Fitting an antibody to SdhE

How can one binder cover aromatic rings while also satisfying charged side chains and the polar backbone of a loop? That is the problem posed by this site on the FAD assembly factor SdhE from Candidatus Deianiraea vastatrix. The structures and binding changes described here are computed predictions, not experimental observations.

Target: MDDKVKKLIYQSSHRGCKETDFLLTNFAQENCINMSERELKVYEEFLSENDWDIYNWIVTNSNYEERYSFIIRGIYNNINVQKL

Starting antibody Fv: VH: DVQLQESGPSLVKPSQTLSLTCSVTGDSITSGIWSWIRKFPGNRLEYMGFVTSNGYTRYNPSLKSRISITRDTSKNQYYLDLNSVTTEDTATYYCANNVGDYWGQGTLVTVSA VL: DIVLTQSPATLSVTPGNSVSLSCRASQSIRSSLHWYQQKSHESPRLLIKYASTLLSGIPSRFSGSGSGTDFTLSINSVETEDFGMYFCQQLYDLPLTFGGGTKLEIK

Structure prediction before any mutation:
Amino acid sequence: MDDKVKKLIYQSSHRGCKETDFLLTNFAQENCINMSERELKVYEEFLSENDWDIYNWIVTNSNYEERYSFIIRGIYNNINVQKL
Amino acid sequence: DVQLQESGPSLVKPSQTLSLTCSVTGDSITSGIWSWIRKFPGNRLEYMGFVTSNGYTRYNPSLKSRISITRDTSKNQYYLDLNSVTTEDTATYYCANNVGDYWGQGTLVTVSA
Amino acid sequence: DIVLTQSPATLSVTPGNSVSLSCRASQSIRSSLHWYQQKSHESPRLLIKYASTLLSGIPSRFSGSGSGTDFTLSINSVETEDFGMYFCQQLYDLPLTFGGGTKLEIK
Repeated sequence: MDDKVKKLIYQSSHRGCKETDFLLTNFAQENCINMSERELKVYEEFLSENDWDIYNWIVTNSNYEERYSFIIRGIYNNINVQKL
Repeated sequence: DVQLQESGPSLVKPSQTLSLTCSVTGDSITSGIWSWIRKFPGNRLEYMGFVTSNGYTRYNPSLKSRISITRDTSKNQYYLDLNSVTTEDTATYYCANNVGDYWGQGTLVTVSA
Repeated sequence: DIVLTQSPATLSVTPGNSVSLSCRASQSIRSSLHWYQQKSHESPRLLIKYASTLLSGIPSRFSGSGSGTDFTLSINSVETEDFGMYFCQQLYDLPLTFGGGTKLEIK
């Protein structure tokens, strides 16, 4: 596994908000290994965002920069499926 | 600059529902997290819960089935309903954006027979 | 629920002296702690985000430090407008919780 991918998975699981810890850990473990170099760069920038902003974007599926869409939509859809 | 202003009754009788309005100016409640927080006599603060622009809510479990937070984006307002109040609900009630970035002036609500 | 314990409950200080206010969490909250000031008849004002980030417009004599469970708000050379209540708030886990406050008063 690439060292950059390992770093991003670690950062995804060590957040300042417990809910985003859980949500980002699952997403990163499932998706980071298959991301393009461009997607990994965007994901790294996404991880620098505020945790309560990230939380709001996920639970509303709104108000995020379009470049983050592949992250937010991926997580949002999982949450809605599990609410059945 | 975001400004928040609480409004509603200052006196509520036990067993009634406490209903408050937060009017927001300088920003739109169509995005973000919008909170209610109260301060009891003796300086104890309690985070009550929040509502998002699309109506998603999270409440303090201590308030469970008694609390409801709603919003009306067309009026740029959000609301607190607290059911079955007792004198222990006497507090100053604040609305706040996010989890406490900007606070309203607060409104004292006294629960008394 | 994560309990925040602030100490001391009251801190008496002569203007010009420096003080430190403590906030201790019942479990690690990493750096997810805000500090607020509340003066008489005013609403709380956010001073410091995420343990150490001073908000724009807050005097540089205020600073925050700590991570994990132990946090400190420092005021270098206290001024008369600094007297009032100080609260910490954890943002790590729901429900969000506040400390009991420290009253900063003139000696």

Antibody residues are marked heavy or light and numbered sequentially along each chain. Each step starts from the best design so far, and its mutations are carried forward only where stated.

1. Problem: What does heavy Ser53Gln do to binding? Solution: It strengthens predicted binding and is carried forward. In CDR-H2, serine only grazes target Thr60. Glutamine hydrogen-bonds to target Asn56, Thr60 and Ser62 and rests against Asn63, while some neighbouring contacts rearrange. Its longer side chain probably brings a donor and an acceptor within reach of this polar patch.

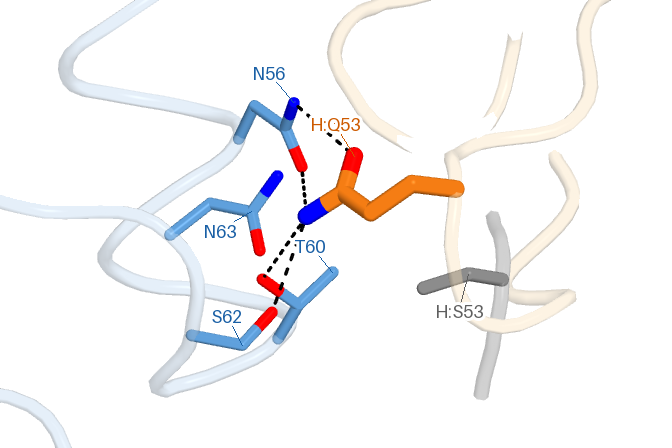
Heavy Ser53Gln, with the old side chain gray, the new one orange, and target Asn56, Thr60, Ser62 and Asn63 blue. Throughout, dashed lines are the polar contacts of just the one model drawn; some don't hold up in repeat predictions, and the text doesn't count them.

2. Problem: Would heavy Tyr56Val + heavy Arg58Thr + light Tyr92Phe bind less well than the best design so far? Solution: Yes, far less well in the prediction, which yields no reliable complex. Beforehand, both heavy residues hydrogen-bond to target Tyr55, the arginine pairs with target Glu19, and light Tyr92 hydrogen-bonds to target Asp21. Each replacement gives up reach or a polar group, but their effects cannot be separated.

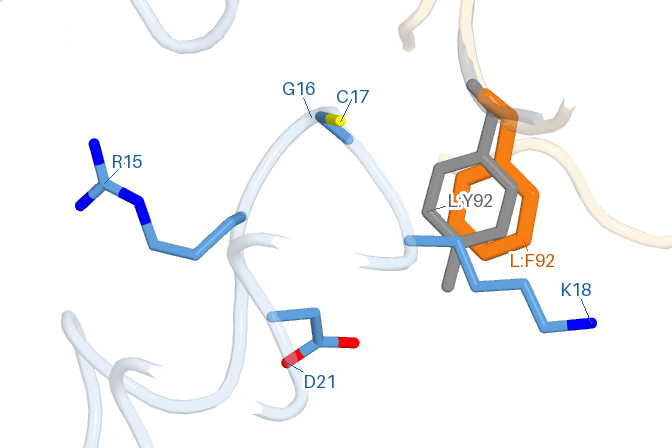
Light Tyr92Phe, laid onto the earlier pose, beside target Arg15 to Lys18 and Asp21.

3. Problem: Does heavy Ile33Phe + light Arg30Lys + light Asp93Ser make a tighter or a looser binder? Solution: Tighter, as modelled, and all are carried forward. In CDR-H1, isoleucine touches only target Asn56, whereas phenylalanine also reaches Trp52 and Tyr55. Light Lys30 keeps a hydrogen bond to the target Arg15 backbone and light Ser93 still touches target Lys18, but the salt bridges to target Asp21 and Lys18 disappear. Aromatic packing may outweigh these losses, though no mutation can be credited alone.

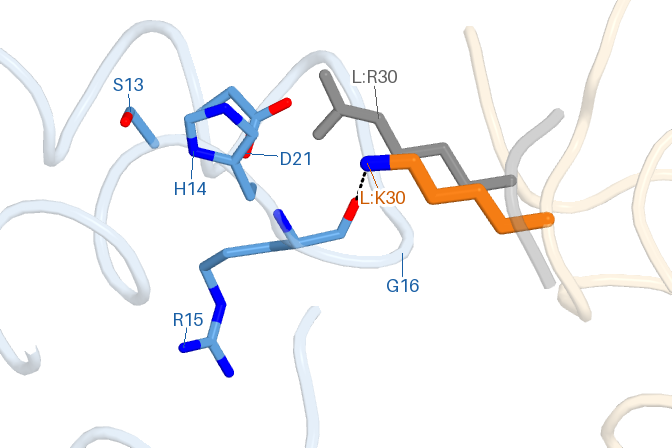
Light Arg30Lys beside target Ser13 to Gly16 and Asp21.

4. Problem: Does light Leu94Gly damage binding? Solution: It does; predicted binding suffers badly. This CDR-L3 leucine lies against target Glu19 and Trp52, and its backbone hydrogen-bonds to that glutamate. The variant cannot be placed with confidence. Glycine presumably removes the packing and loosens the loop.

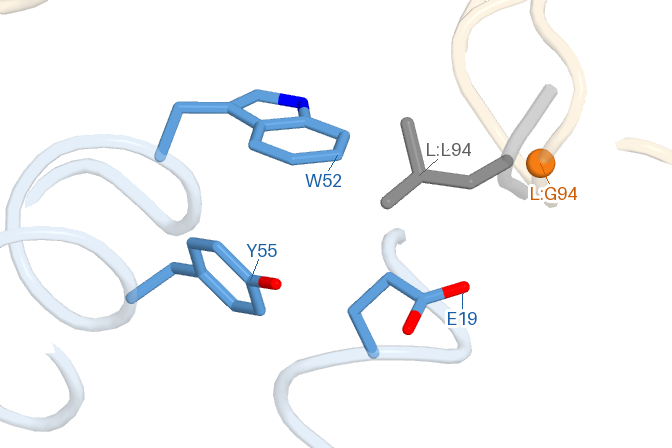
Light Leu94Gly, laid onto the earlier pose, near target Glu19, Trp52 and Tyr55.

5. Problem: Heavy Arg58Ser: keep or toss? Solution: Toss; computed binding worsens. The CDR-H2 arginine forms a salt bridge with target Glu19, hydrogen-bonds to Tyr55 and touches Leu84. Serine makes no lasting contact, probably because it is too short, and heavy Tyr56 also loses its packing against target Tyr55 and Val81.

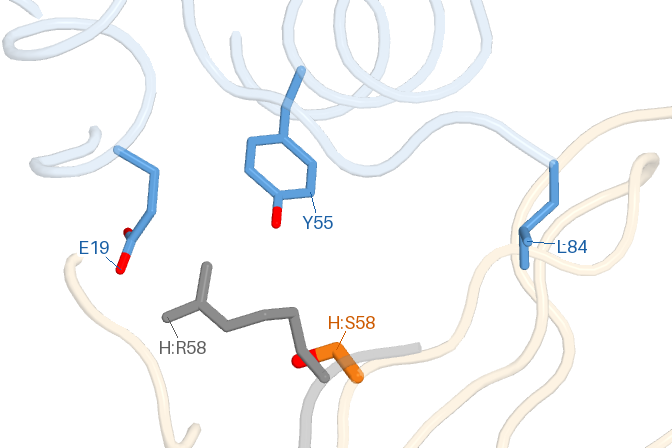
Heavy Arg58Ser with target Glu19, Tyr55 and Leu84.

6. Problem: Does heavy Val99Ile disrupt association with the target? Solution: No, association is predicted to improve, and the mutation is carried forward. At this stage the CDR-H3 valine has no persistent contact, whereas isoleucine meets target Trp52. One extra carbon seems enough to close the gap to the ring.

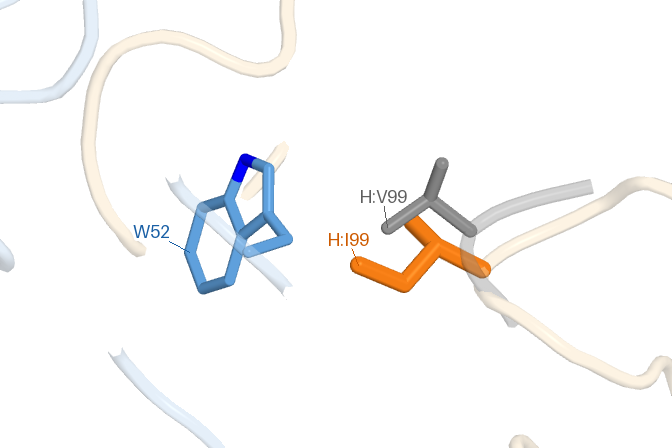
Heavy Val99Ile beside target Trp52.

7. Problem: What does heavy Thr57Ala do to binding? Solution: Nothing notable; predicted binding holds steady, and threonine stays. Neither residue engages the target from this CDR-H2 position. The salt bridge from heavy Arg58 to target Glu19 is lost, which suggests that the arginine's value goes beyond that charge pair.

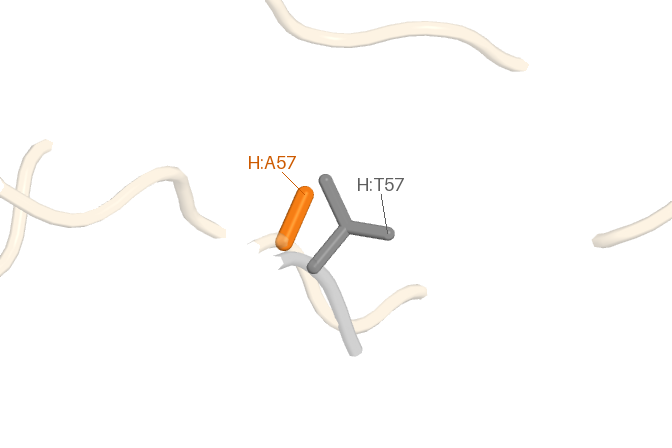
Heavy Thr57Ala, with no target residue near enough to draw.

8. Problem: Would light Tyr92Trp bind less well than the best design so far? Solution: Yes, it is expected to bind far less well. Either CDR-L3 residue lies along target Gly16, Cys17 and Lys18 and hydrogen-bonds to that lysine, backbone to backbone. Heavy Arg58 loses its salt bridge, but step 7 tolerates that, so the contacts do not explain the drop.

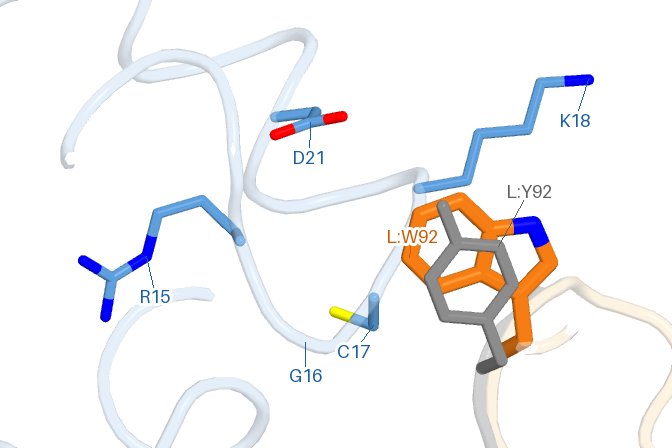
Light Tyr92Trp beside target Arg15 to Lys18 and Asp21.

9. Problem: Does light Leu94Met make a tighter or a looser binder? Solution: Looser, by prediction. Methionine preserves leucine's packing and backbone hydrogen bond with target Glu19 but loses Trp52. Both side chains are nonpolar, so leucine's branched shape probably matters.

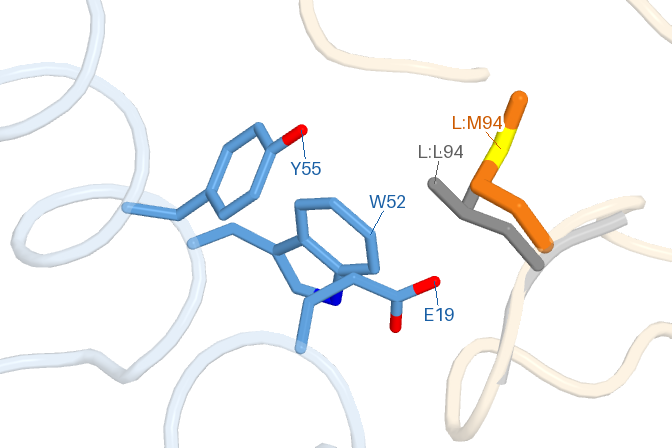
Light Leu94Met with target Glu19, Trp52 and Tyr55.

10. Problem: Does heavy Phe33Asn damage binding? Solution: It does; modelled binding suffers severely, and no dependable pose emerges. Phenylalanine spans target Trp52, Tyr55 and Asn56. A small polar amide is likely a poor substitute against this largely aromatic surface.

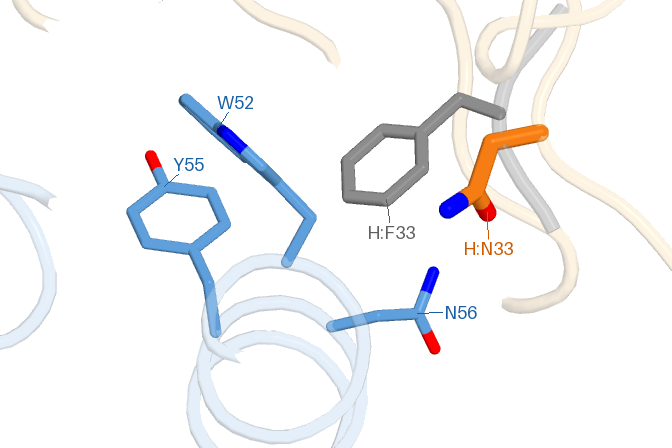
Heavy Phe33Asn, laid onto the earlier pose, near target Trp52, Tyr55 and Asn56.

11. Problem: Light Leu94Asn: keep or toss? Solution: Toss; predicted binding worsens greatly, and the variant's placement is uncertain. Asparagine is branched like leucine but polar, so shape alone appears insufficient beside target Glu19 and Trp52.

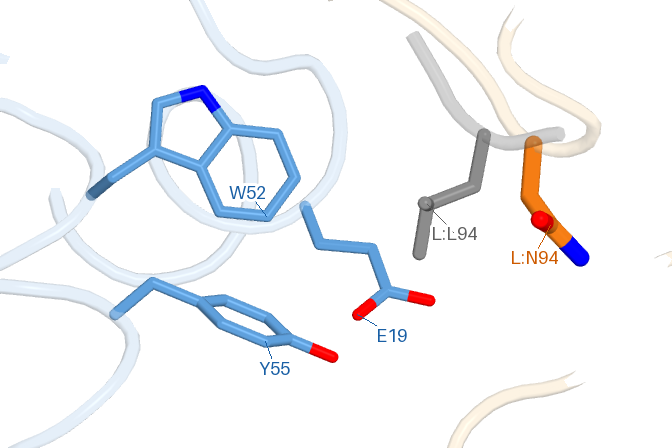
Light Leu94Asn with target Glu19, Trp52 and Tyr55.

12. Problem: Does heavy Phe50Gln + heavy Tyr56Arg + light Ser32Val disrupt association? Solution: Yes, strongly in the prediction, which leaves no trustworthy complex to inspect. Beforehand, heavy Phe50 skims target Tyr55, heavy Tyr56 covers target Tyr55 and Val59, and light Ser32 hydrogen-bonds to the target Gly16 backbone. Losing either CDR-H2 ring or the CDR-L1 hydroxyl could contribute.

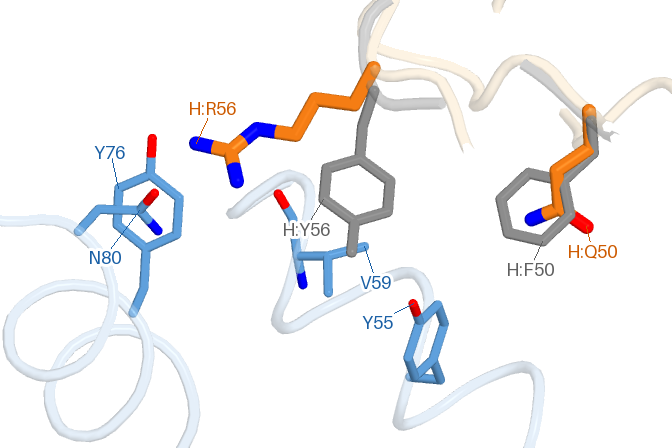
Heavy Phe50Gln + heavy Tyr56Arg, laid onto the earlier pose, near target Tyr55, Val59, Tyr76 and Asn80.

13. Problem: What does light Tyr50Thr do to binding? Solution: Little; computed binding is about the same, and tyrosine stays. The CDR-L2 tyrosine hydrogen-bonds to target Asn50, while the shorter threonine finds no regular partner. That bond seems to add little, perhaps because water can replace it.

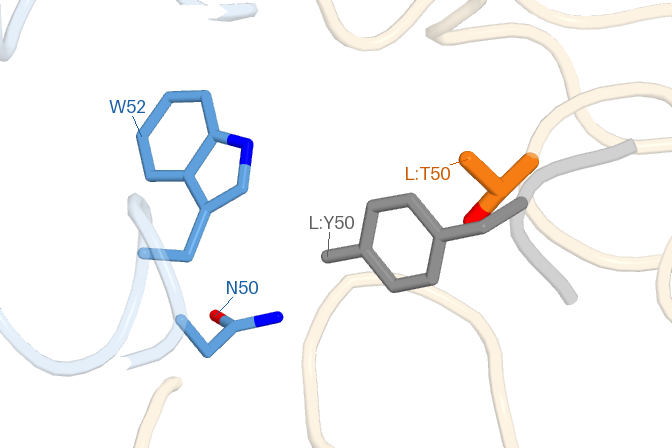
Light Tyr50Thr with target Asn50 and Trp52.

14. Problem: Would heavy Gln53Ala + heavy Ile99Met + light Ser32His bind less well than the best design so far? Solution: Yes, much less well, as modelled. Alanine forfeits glutamine's hydrogen bonds, and methionine loses isoleucine's contact with target Trp52. Histidine engages target Asp51 instead of the Gly16 backbone. The antibody shifts, and heavy Asn54 and Arg58 lose polar contacts too. Any of these mutations may be responsible.

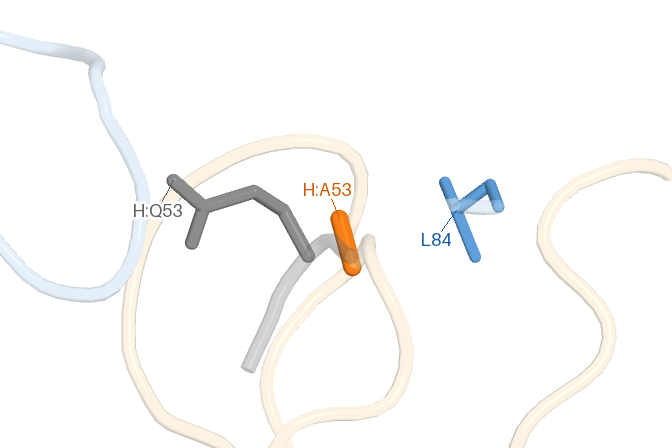
Heavy Gln53Ala, with the old binder laid onto the new pose, near target Leu84.

15. Problem: Does heavy Ser31Asp + heavy Gln53Ser + light Leu94Glu make a tighter or a looser binder? Solution: Far looser, by prediction, with no well-defined pose. Heavy Ser31 only brushes target Asn63, but heavy Gln53Ser undoes step 1, and light Glu94 would put a negative charge near target Glu19 and Trp52. The latter two are plausible causes, though neither is isolated here.

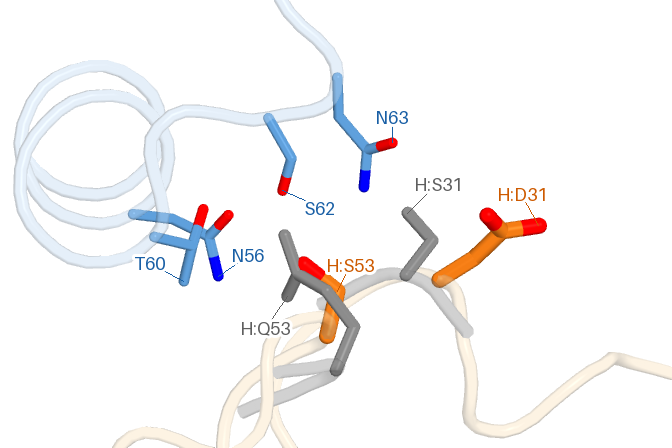
Heavy Ser31Asp + heavy Gln53Ser, laid onto the earlier pose, near target Asn56, Thr60, Ser62 and Asn63.

The best design overall comes from step 6 and carries heavy Ile33Phe + heavy Ser53Gln + heavy Val99Ile + light Arg30Lys + light Asp93Ser. It is predicted to bind far better than the starting antibody, with moderate confidence in the modelled interface.

Final design: VH: DVQLQESGPSLVKPSQTLSLTCSVTGDSITSGFWSWIRKFPGNRLEYMGFVTQNGYTRYNPSLKSRISITRDTSKNQYYLDLNSVTTEDTATYYCANNIGDYWGQGTLVTVSA VL: DIVLTQSPATLSVTPGNSVSLSCRASQSIKSSLHWYQQKSHESPRLLIKYASTLLSGIPSRFSGSGSGTDFTLSINSVETEDFGMYFCQQLYSLPLTFGGGTKLEIK

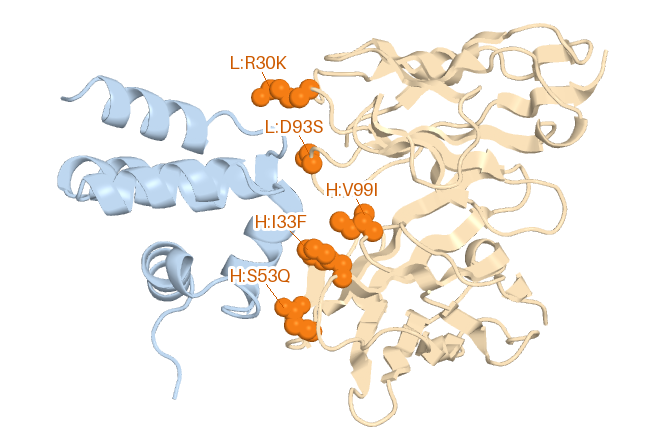
The final complex, with the target pale blue, the antibody pale orange and the changed side chains as orange spheres.

What does this target want from a binder? The predictions favor nonpolar side chains around target Trp52: an aromatic ring at heavy 33, isoleucine at heavy 99 and leucine at light 94, alongside light Leu96. At the polar edge they favor reach, with heavy Gln53 meeting target Asn56, Thr60 and Ser62, and heavy Arg58 joining heavy Tyr56 at target Tyr55. Along the target's Gly16 to Lys18 stretch, they prefer tyrosine to tryptophan at light 92.

Heavy 57 and light 50 each tolerate the smaller residue tried, and some salt bridges appear dispensable. The predictions argue against shortening heavy 53 or 58, putting a small polar residue at heavy 33, or replacing light Leu94, even with another nonpolar side chain such as methionine.